# Shaping a nanobody against a bacterial aspartyl protease

This site on a bacterial aspartyl protease mixes greasy side chains with acidic loops and exposed backbone. A binder has to cover the hydrophobic surface while offering partners to the polar groups it takes away from water.

Target sequence: MGISFVDLKVINPENHEKSKKLRFLVDSGSTYSFVPAEILKEIGIKPVDERTFYLANGQEISRKMGNAYFEYNKSIGAAPVLFAEENDEPLLGATTLEALQLGLDPFQRKLFPLKLRA

Starting nanobody (VHH): ELQLVESGGGLVQAGGSLTVSCAASGDISGIRIMGWSRQAPGKERELVAEIDTGGNTEYADTVKGRFTISRDNAKNTLYLQMNSLKPEDTAMYYCAAFTRIEDIGFHKHWGQGTQVTVSG

Structure prediction before any mutation:
């Protein structure tokens, strides 16, 4: 299992001039991407839903959800985004990977066509 | 109740070597990634190195070739071997652990840090 990070731009779908570039942990095992809530607020992305998840120990957590464009190189994809709380790691989830048409290495080590440092 | 305790920091001359350690205890079963980050005064915390459960590693460009991350699974201890130290490596070094949250993401846990000071 390889660790992969990528720099991507998060864009407000309603105002494309409002955007922020972030470094994300690539994780195809997570359904949704996480972006820090303060960054989403800064670029004007508002929550439209809230999702509840259950941890293995029975604890429940909830996170606000919005919509963002993600840009990698010249590709733009639209995907839901979770508002990350302080302890959440910013990550690029499966729905965003699919929206950007990014493939994974067969051994889940690296994304193609992602660059190692990108 | 996951606990991360760093040790091994100190004062070292430029060009020297130092190893810092991080002992993980408590609820460790969910850890998938461990790593080191550092923060110098007035700067943002930056990633130094990470290692996953399969032993795959990643390093910041600024430390490649000089630093080596490793772990001892039997002791649940993470190490950072730092060689060819420079004054620019002076920072508080934090251990981090990333625990998997089902199919939704990761939580990041931090230790309290250990100070590394490199005098030139």
């Amino acid at each position: 299992m390889g660790i992969s990070f990528v720099d991507l731009k998060v864009i407000n779908p309603e105002n494309h001039e409002k955007s922020k570039k972030l470094r994300f942990l690539v994780d195809s095992g997570s359904t949704y991407s996480f972006v820090p809530a303060e960054i989403l607020k800064e670029i004007g992305i508002k929550p439209v839903d809230e999702r509840t998840f259950y941890l293995a120990n029975g604890q429940e957590i909830s996170r606000k959800m919005g919509n963002a464009y993600f840009e990698y190189n010249k590709s733009i994809g639209a995907a839901p985004v979770l508002f990350a709380e302080e302890n959440d790691e910013p990550l690029l989830g499966a729905t965003t990977l699919e929206a950007l048409q990014l493939g994974l290495d067969p051994f889940q080590r690296k994304l193609f066509p992602l660059k190692l440092r990108a | 109740e996951l606990q991360l305790v760093e040790s091994g920091g100190g004062l070292v001359q430029a060009g020297g070597s130092l190893t810092v350690s991080c002992a993980a205890s408590g609820d460790i079963s969910g850890i998938r990634i461990m790593g080191w980050s550092r923060q110098a005064p007035g700067k943002e915390r930056e990633l130094v190195a990470e290692i996953d459960t399969g032993g795959n590693t990643e390093y910041a460009d600024t430390v490649k070739g000089r630093f080596t991350i490793s772990r001892d699974n039997a002791k649940n201890t993470l190490y950072l071997q730092m060689n060819s130290l420079k004054p620019e490596d002076t920072a508080m070094y934090y251990c981090a652990a990333f625990t998997r949250i089902e199919d939704i993401g990761f939580h990041k846990h931090w230790g309290q840090g250990t100070q590394v000071t490199v005098s030139g």

Structures and outcomes alike are computed rather than measured, with each change judged by how a predictive model scores the interface. Numbering is sequential along each chain. Every variant is built on and compared with the baseline, the best design so far, and all changes are in the binder.

## G105S/H107Y

What if two CDR3 positions gain hydroxyl groups? The pair is expected to hurt. In the baseline, the Gly105 backbone hydrogen-bonds to target Ser30, while His107 lies against target Asn87 and bonds to Asp88. The variant cannot be placed reliably, so the cause is unclear.

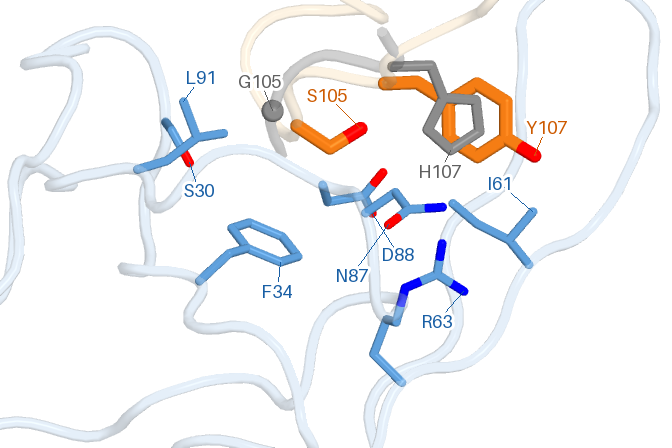
G105S/H107Y near target Ser30, Phe34 and Asp88, with old side chains gray, new ones orange and target residues blue. In every panel, a dashed line is a polar contact in that particular model; the text counts only contacts that most of the models share.

## I28T/E102G/H107T

How do smaller residues in CDR1 and CDR3 fare? They are inferior by the score. Ile28 has no lasting contact, but Glu102 hydrogen-bonds to the target's Ala56 backbone, and His107 to its Asp88. Losing those bonds may matter, though the variant's position is uncertain.

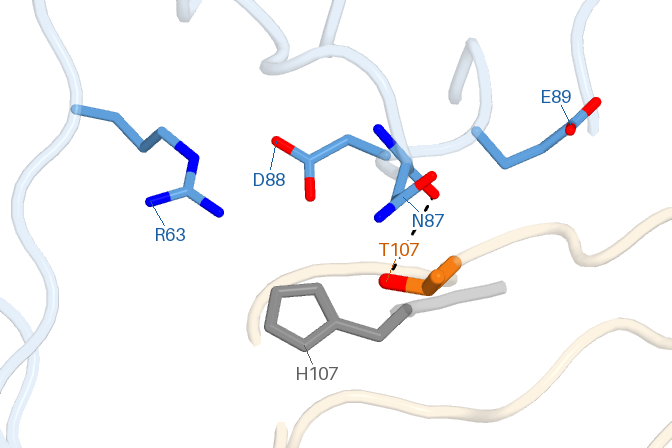
H107T beside target Asn87 and Asp88.

## G105M/K108R

What do methionine and arginine do in CDR3? They are predicted to stabilize the complex greatly, and both enter the baseline. Met105 trades glycine's backbone bond to target Ser30 for packing against target Phe34 and Ile61. Arg108 repeats lysine's backbone bond to target Asn87 and salt bridge to Glu89. Added hydrophobic burial is a plausible reason, although neither change is tested alone.

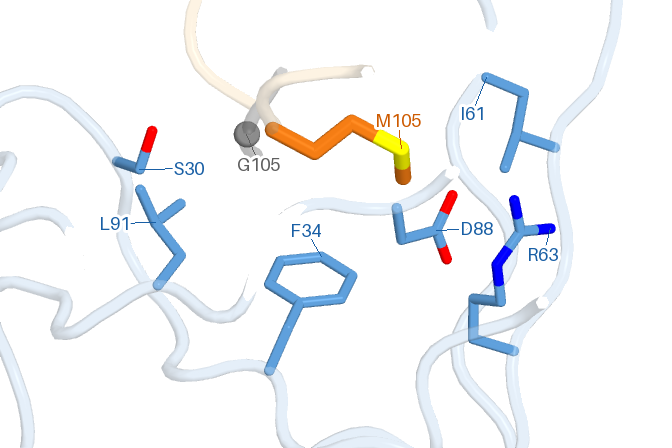
G105M among target Ser30, Phe34 and Ile61.

## R108N

Does the charge at CDR3 position 108 matter? Removing it leaves the score about level, and Arg108 stays. Asparagine keeps the backbone bond to target Asn87 and replaces the salt bridge to target Glu89 with a hydrogen bond, so a neutral polar partner seems sufficient.

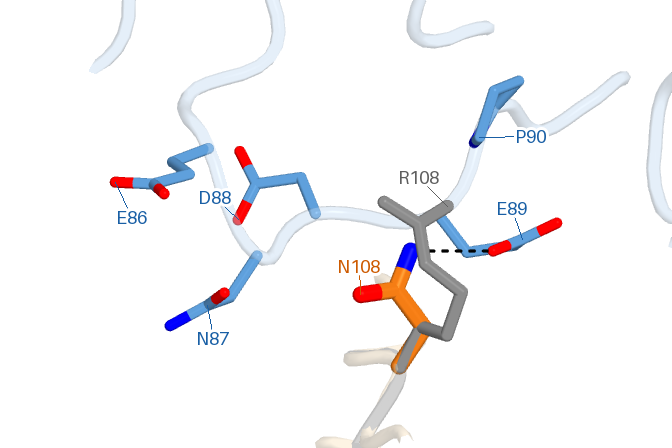
R108N beside target Asn87 and Glu89.

## N56Q/I104H/M105N

What follows from a longer CDR2 amide and a more polar CDR3? The combination is predicted to destabilize the complex severely. In the baseline, Asn56 touches target Arg109, Ile104 meets target Phe53, and Met105 covers target Phe34 and Ile61. No dependable arrangement emerges, but polar replacements probably suit those hydrophobic partners poorly.

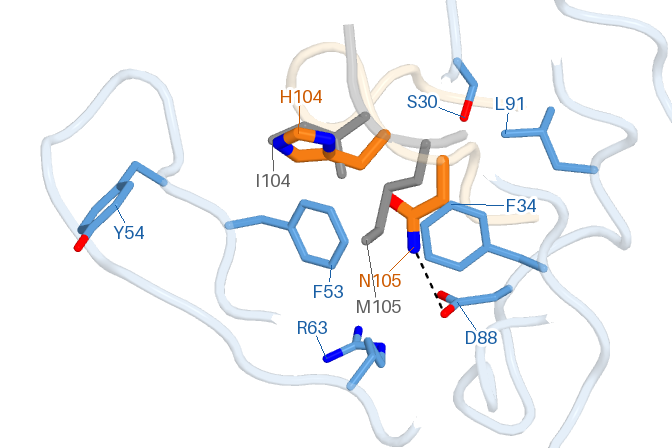
I104H/M105N near target Phe34 and Phe53.

## E50T

How does threonine compare with glutamate in CDR2? It is superior by the score and joins the baseline. Thr50 still touches target Phe5 but gives up a salt bridge to target Arg23. Meanwhile binder Leu47 reaches Phe5, and binder Asp52 leaves target Ile3 to pair with Arg109. The gain may come from this wider adjustment.

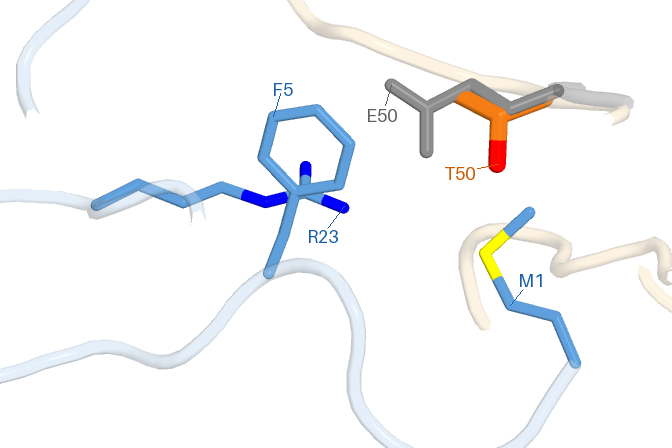
E50T near target Phe5 and Arg23.

## I51V/T57S

Does trimming two CDR2 side chains register? The score hardly moves, and neither change is kept. Neither original residue contacts the target steadily, and Ser57 only grazes target Arg109, so little seems to be at stake.

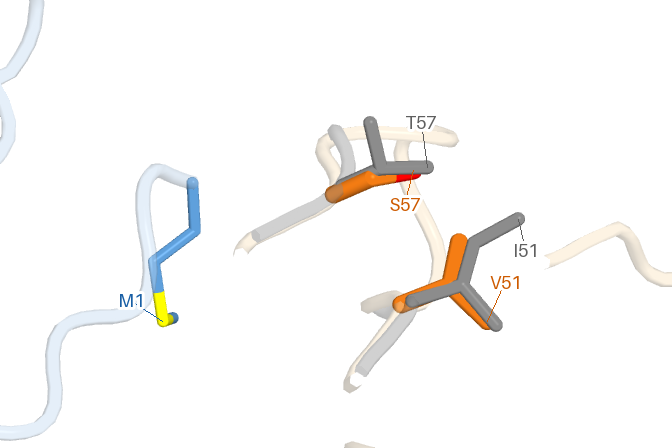
I51V/T57S with target Met1.

## F106Y

What does a hydroxyl on this CDR3 ring do? It is predicted to make little difference, so Phe106 remains. Both rings rest against target Leu25, Asp27 and Leu91, and the backbone bond to target Glu89 persists. There is apparently room for the hydroxyl but no reward for it.

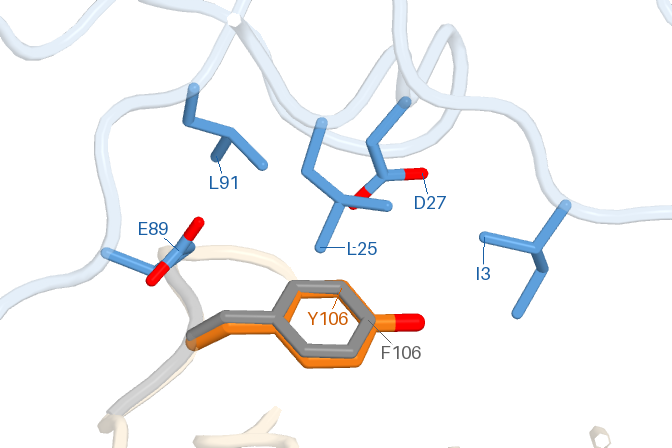
F106Y among target Leu25, Asp27 and Leu91.

## E102S

Can serine stand in for glutamate in CDR3? The change is expected to hurt badly. Ser102 still touches target Leu55 but loses the hydrogen bond to the target's Ala56 backbone, probably for lack of reach. Binder Arg100 also loses its bond to target Gly29, and Phe106 its contact with target Asp27, suggesting that the disturbance spreads along the loop.

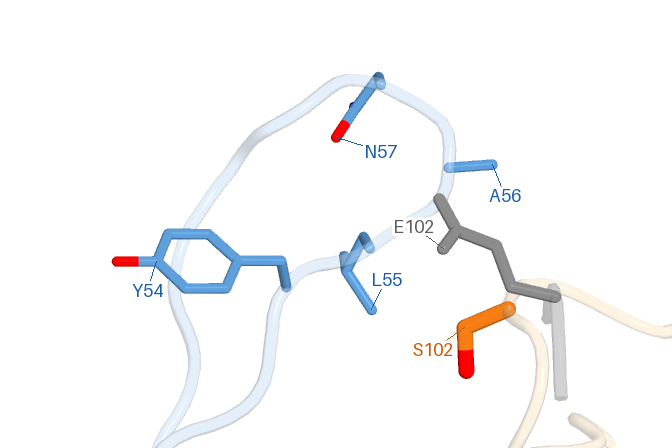
E102S beside target Leu55 and Ala56.

## T57Q/E58D/R100L

What happens when two CDR2 changes accompany a leucine in CDR3? The variant is inferior by the score. Gln57 gains a backbone bond to target Arg109, and position 58 stays peripheral. Leucine, however, cannot reproduce Arg100's salt bridge to target Asp27 or its bond to the target's Gly29 backbone. That may explain the decline, though binder Asp52 also loses its salt bridge.

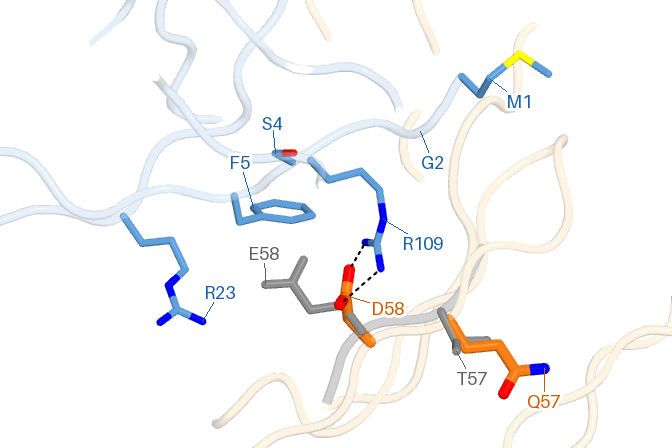
T57Q/E58D near target Ser4, Phe5 and Arg109.

## T57W/D103Q/M105Q

How do a CDR2 tryptophan and two CDR3 glutamines fare? Together they are predicted to destabilize the complex strongly. Trp57 bonds through its backbone to target Arg109, which loses its salt bridge with binder Asp52, and position 103 remains marginal. Gln105 touches target Phe34 but no longer Ile61, hinting that an amide is a poor substitute for methionine's greasy tip.

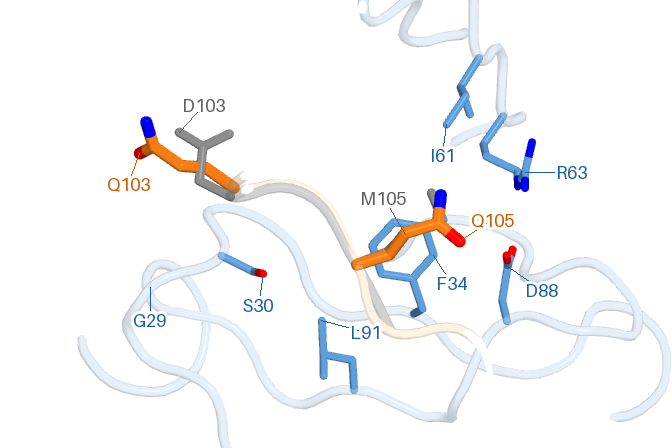
D103Q/M105Q near target Ser30, Phe34 and Ile61.

## D52Q

What if this CDR2 acid becomes an amide? The result is essentially a tie, and Asp52 stays. A hydrogen bond to the target's Ile3 backbone replaces the salt bridge to target Arg109, apparently an even trade.

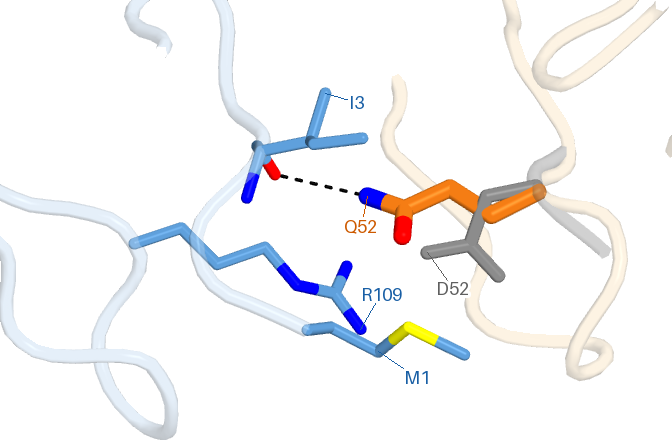
D52Q near target Ile3 and Arg109.

## M105Y

How does an aromatic ring do at CDR3 position 105? It is expected to hurt. Tyr105 keeps the contacts with target Phe34 and Ile61 and also reaches target Asp88, while binder His107 loses its packing and hydrogen bond there. The rigid ring may crowd out a neighbour that flexible methionine accommodates.

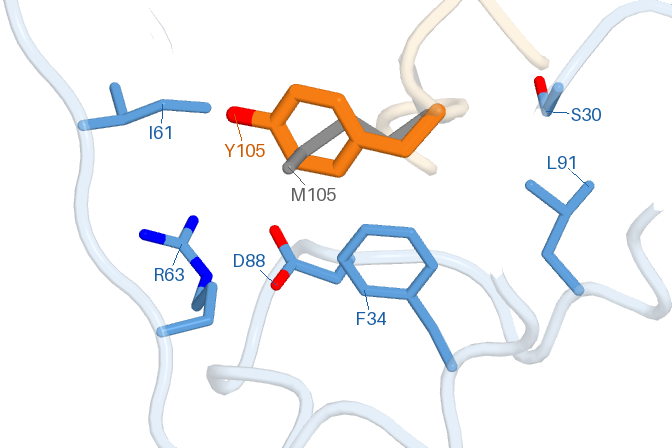
M105Y among target Phe34, Ile61 and Asp88.

## D103N/H107I/R108K

What comes of these three CDR3 changes together? The variant is far inferior by the score, and its placement is unreliable. Asp103 only skims the target, and lysine at 108 pairs with target Glu89 in the starting design. Suspicion therefore falls on Ile107, whose side chain cannot hydrogen-bond to target Asp88, although that change is not isolated.

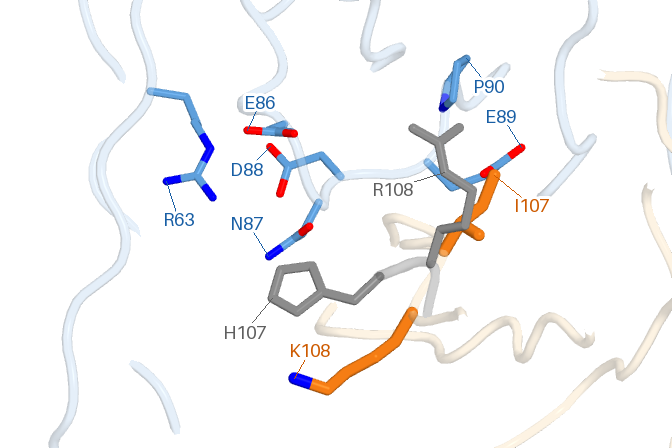
H107I/R108K laid onto the baseline pose, near target Asn87, Asp88 and Glu89.

## F106N/H107S

What if small polar residues replace two CDR3 rings? A large destabilization is predicted, with no trustworthy geometry. Phe106 ordinarily covers target Leu25 and Leu91, and His107 engages target Asn87 and Asp88. The shorter side chains probably cannot span the same surface.

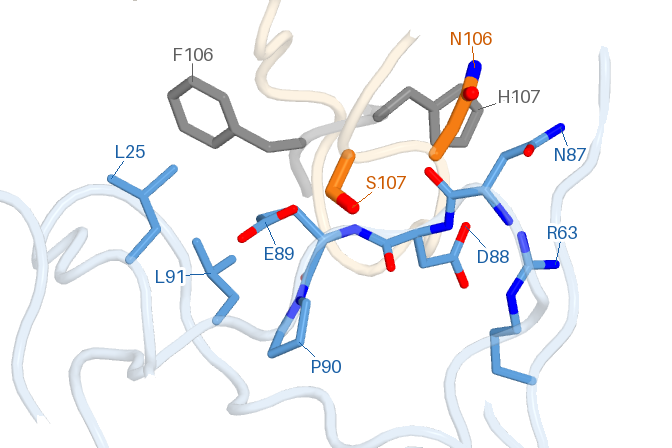
F106N/H107S overlaid on the baseline pose, near target Leu25, Asp88 and Leu91.

## I101V/R108F

How does CDR3 respond to valine and phenylalanine? The pair is expected to hurt greatly, and the binder finds no convincing position. Valine shortens a side chain that rests on target Leu55. Phenylalanine, unlike lysine, arginine or asparagine, offers target Glu89 no polar side-chain partner. Either could contribute.

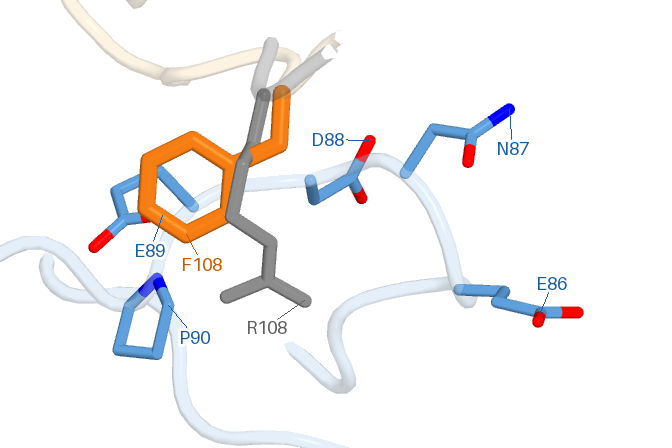
R108F superimposed on the baseline pose, beside target Asn87 and Glu89.

## F106A

What does alanine do at CDR3 position 106? This change alone is predicted to destabilize the complex sharply. It removes the ring lying against target Leu25, Asp27 and Leu91, and the resulting arrangement is uncertain. Since tyrosine is tolerated, the ring's broad packing surface appears to be what counts.

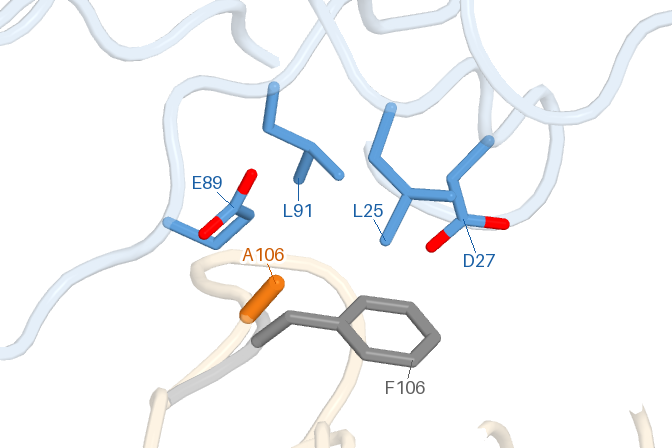
F106A set onto the baseline pose, among target Leu25, Asp27 and Leu91.

## T50E/E58D/F98I

What if Glu50 returns alongside a shorter CDR2 acid and a CDR3 isoleucine? The trio is expected to help and becomes the baseline. Glu50 regains its salt bridge to target Arg23, Asp58 makes no steady contact, and Ile98 keeps phenylalanine's contacts with target Phe5 and Glu89. Binder Leu47 and Asp52 lose the contacts gained with Thr50. Because E50T alone is favorable, the benefit probably involves the other two changes, but the contacts do not explain how.

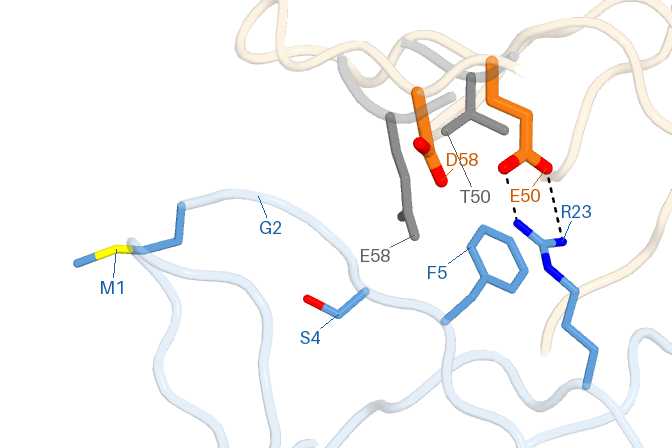
T50E/E58D near target Ser4, Phe5 and Arg23.

## N56Q/T57E/I104S

How do two longer CDR2 residues combine with a CDR3 serine? They are far inferior by the score. Gln56 settles against target Arg109, but position 57 loses its backbone bond to that residue. Ser104 still touches target Phe53, though with less hydrophobic surface to offer, and binder Ile101 leaves target Leu55. Either loop could account for the drop.

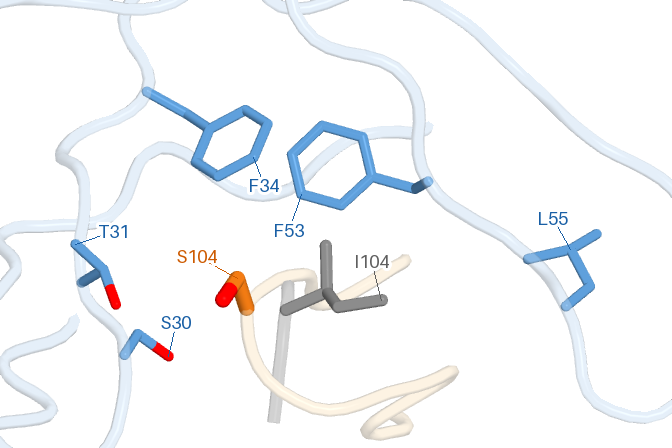
I104S near target Phe53 and Leu55.

## The resulting design

The best design overall comes from the T50E/E58D/F98I variant and differs from the start by E58D/F98I/G105M/K108R. It is far superior to the start by the score, and its interface is modelled with confidence.

Final sequence: ELQLVESGGGLVQAGGSLTVSCAASGDISGIRIMGWSRQAPGKERELVAEIDTGGNTDYADTVKGRFTISRDNAKNTLYLQMNSLKPEDTAMYYCAAITRIEDIMFHRHWGQGTQVTVSG

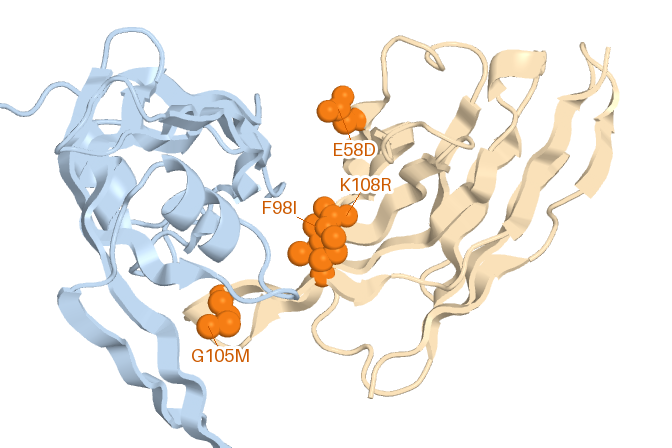
The final complex, with the target pale blue, the binder pale orange and side chains that differ from the start as orange spheres.

## What this target wants from a binder

The predictions favor an interface carried by CDR3. Its hydrophobic part uses phenylalanine or tyrosine at 106 against target Leu25 and Leu91, and flexible methionine at 105 against target Phe34 and Ile61. Isoleucines at 101 and 104 cover target Leu55 and Phe53, though they are tested only in combinations.

Among polar residues, the clearest preference is for Glu102, which reaches the target's Ala56 backbone. Combined changes also support keeping Arg100 for target Asp27 and His107 for target Asp88. Position 108 seems to want a hydrogen-bond donor for target Glu89, charged or not, while CDR2 accepts more variety.

The predictions argue against shrinking 102 or 106, placing tyrosine at 105 and, less directly, putting polar side chains at 104 or 105 or leaving the target's acids without partners.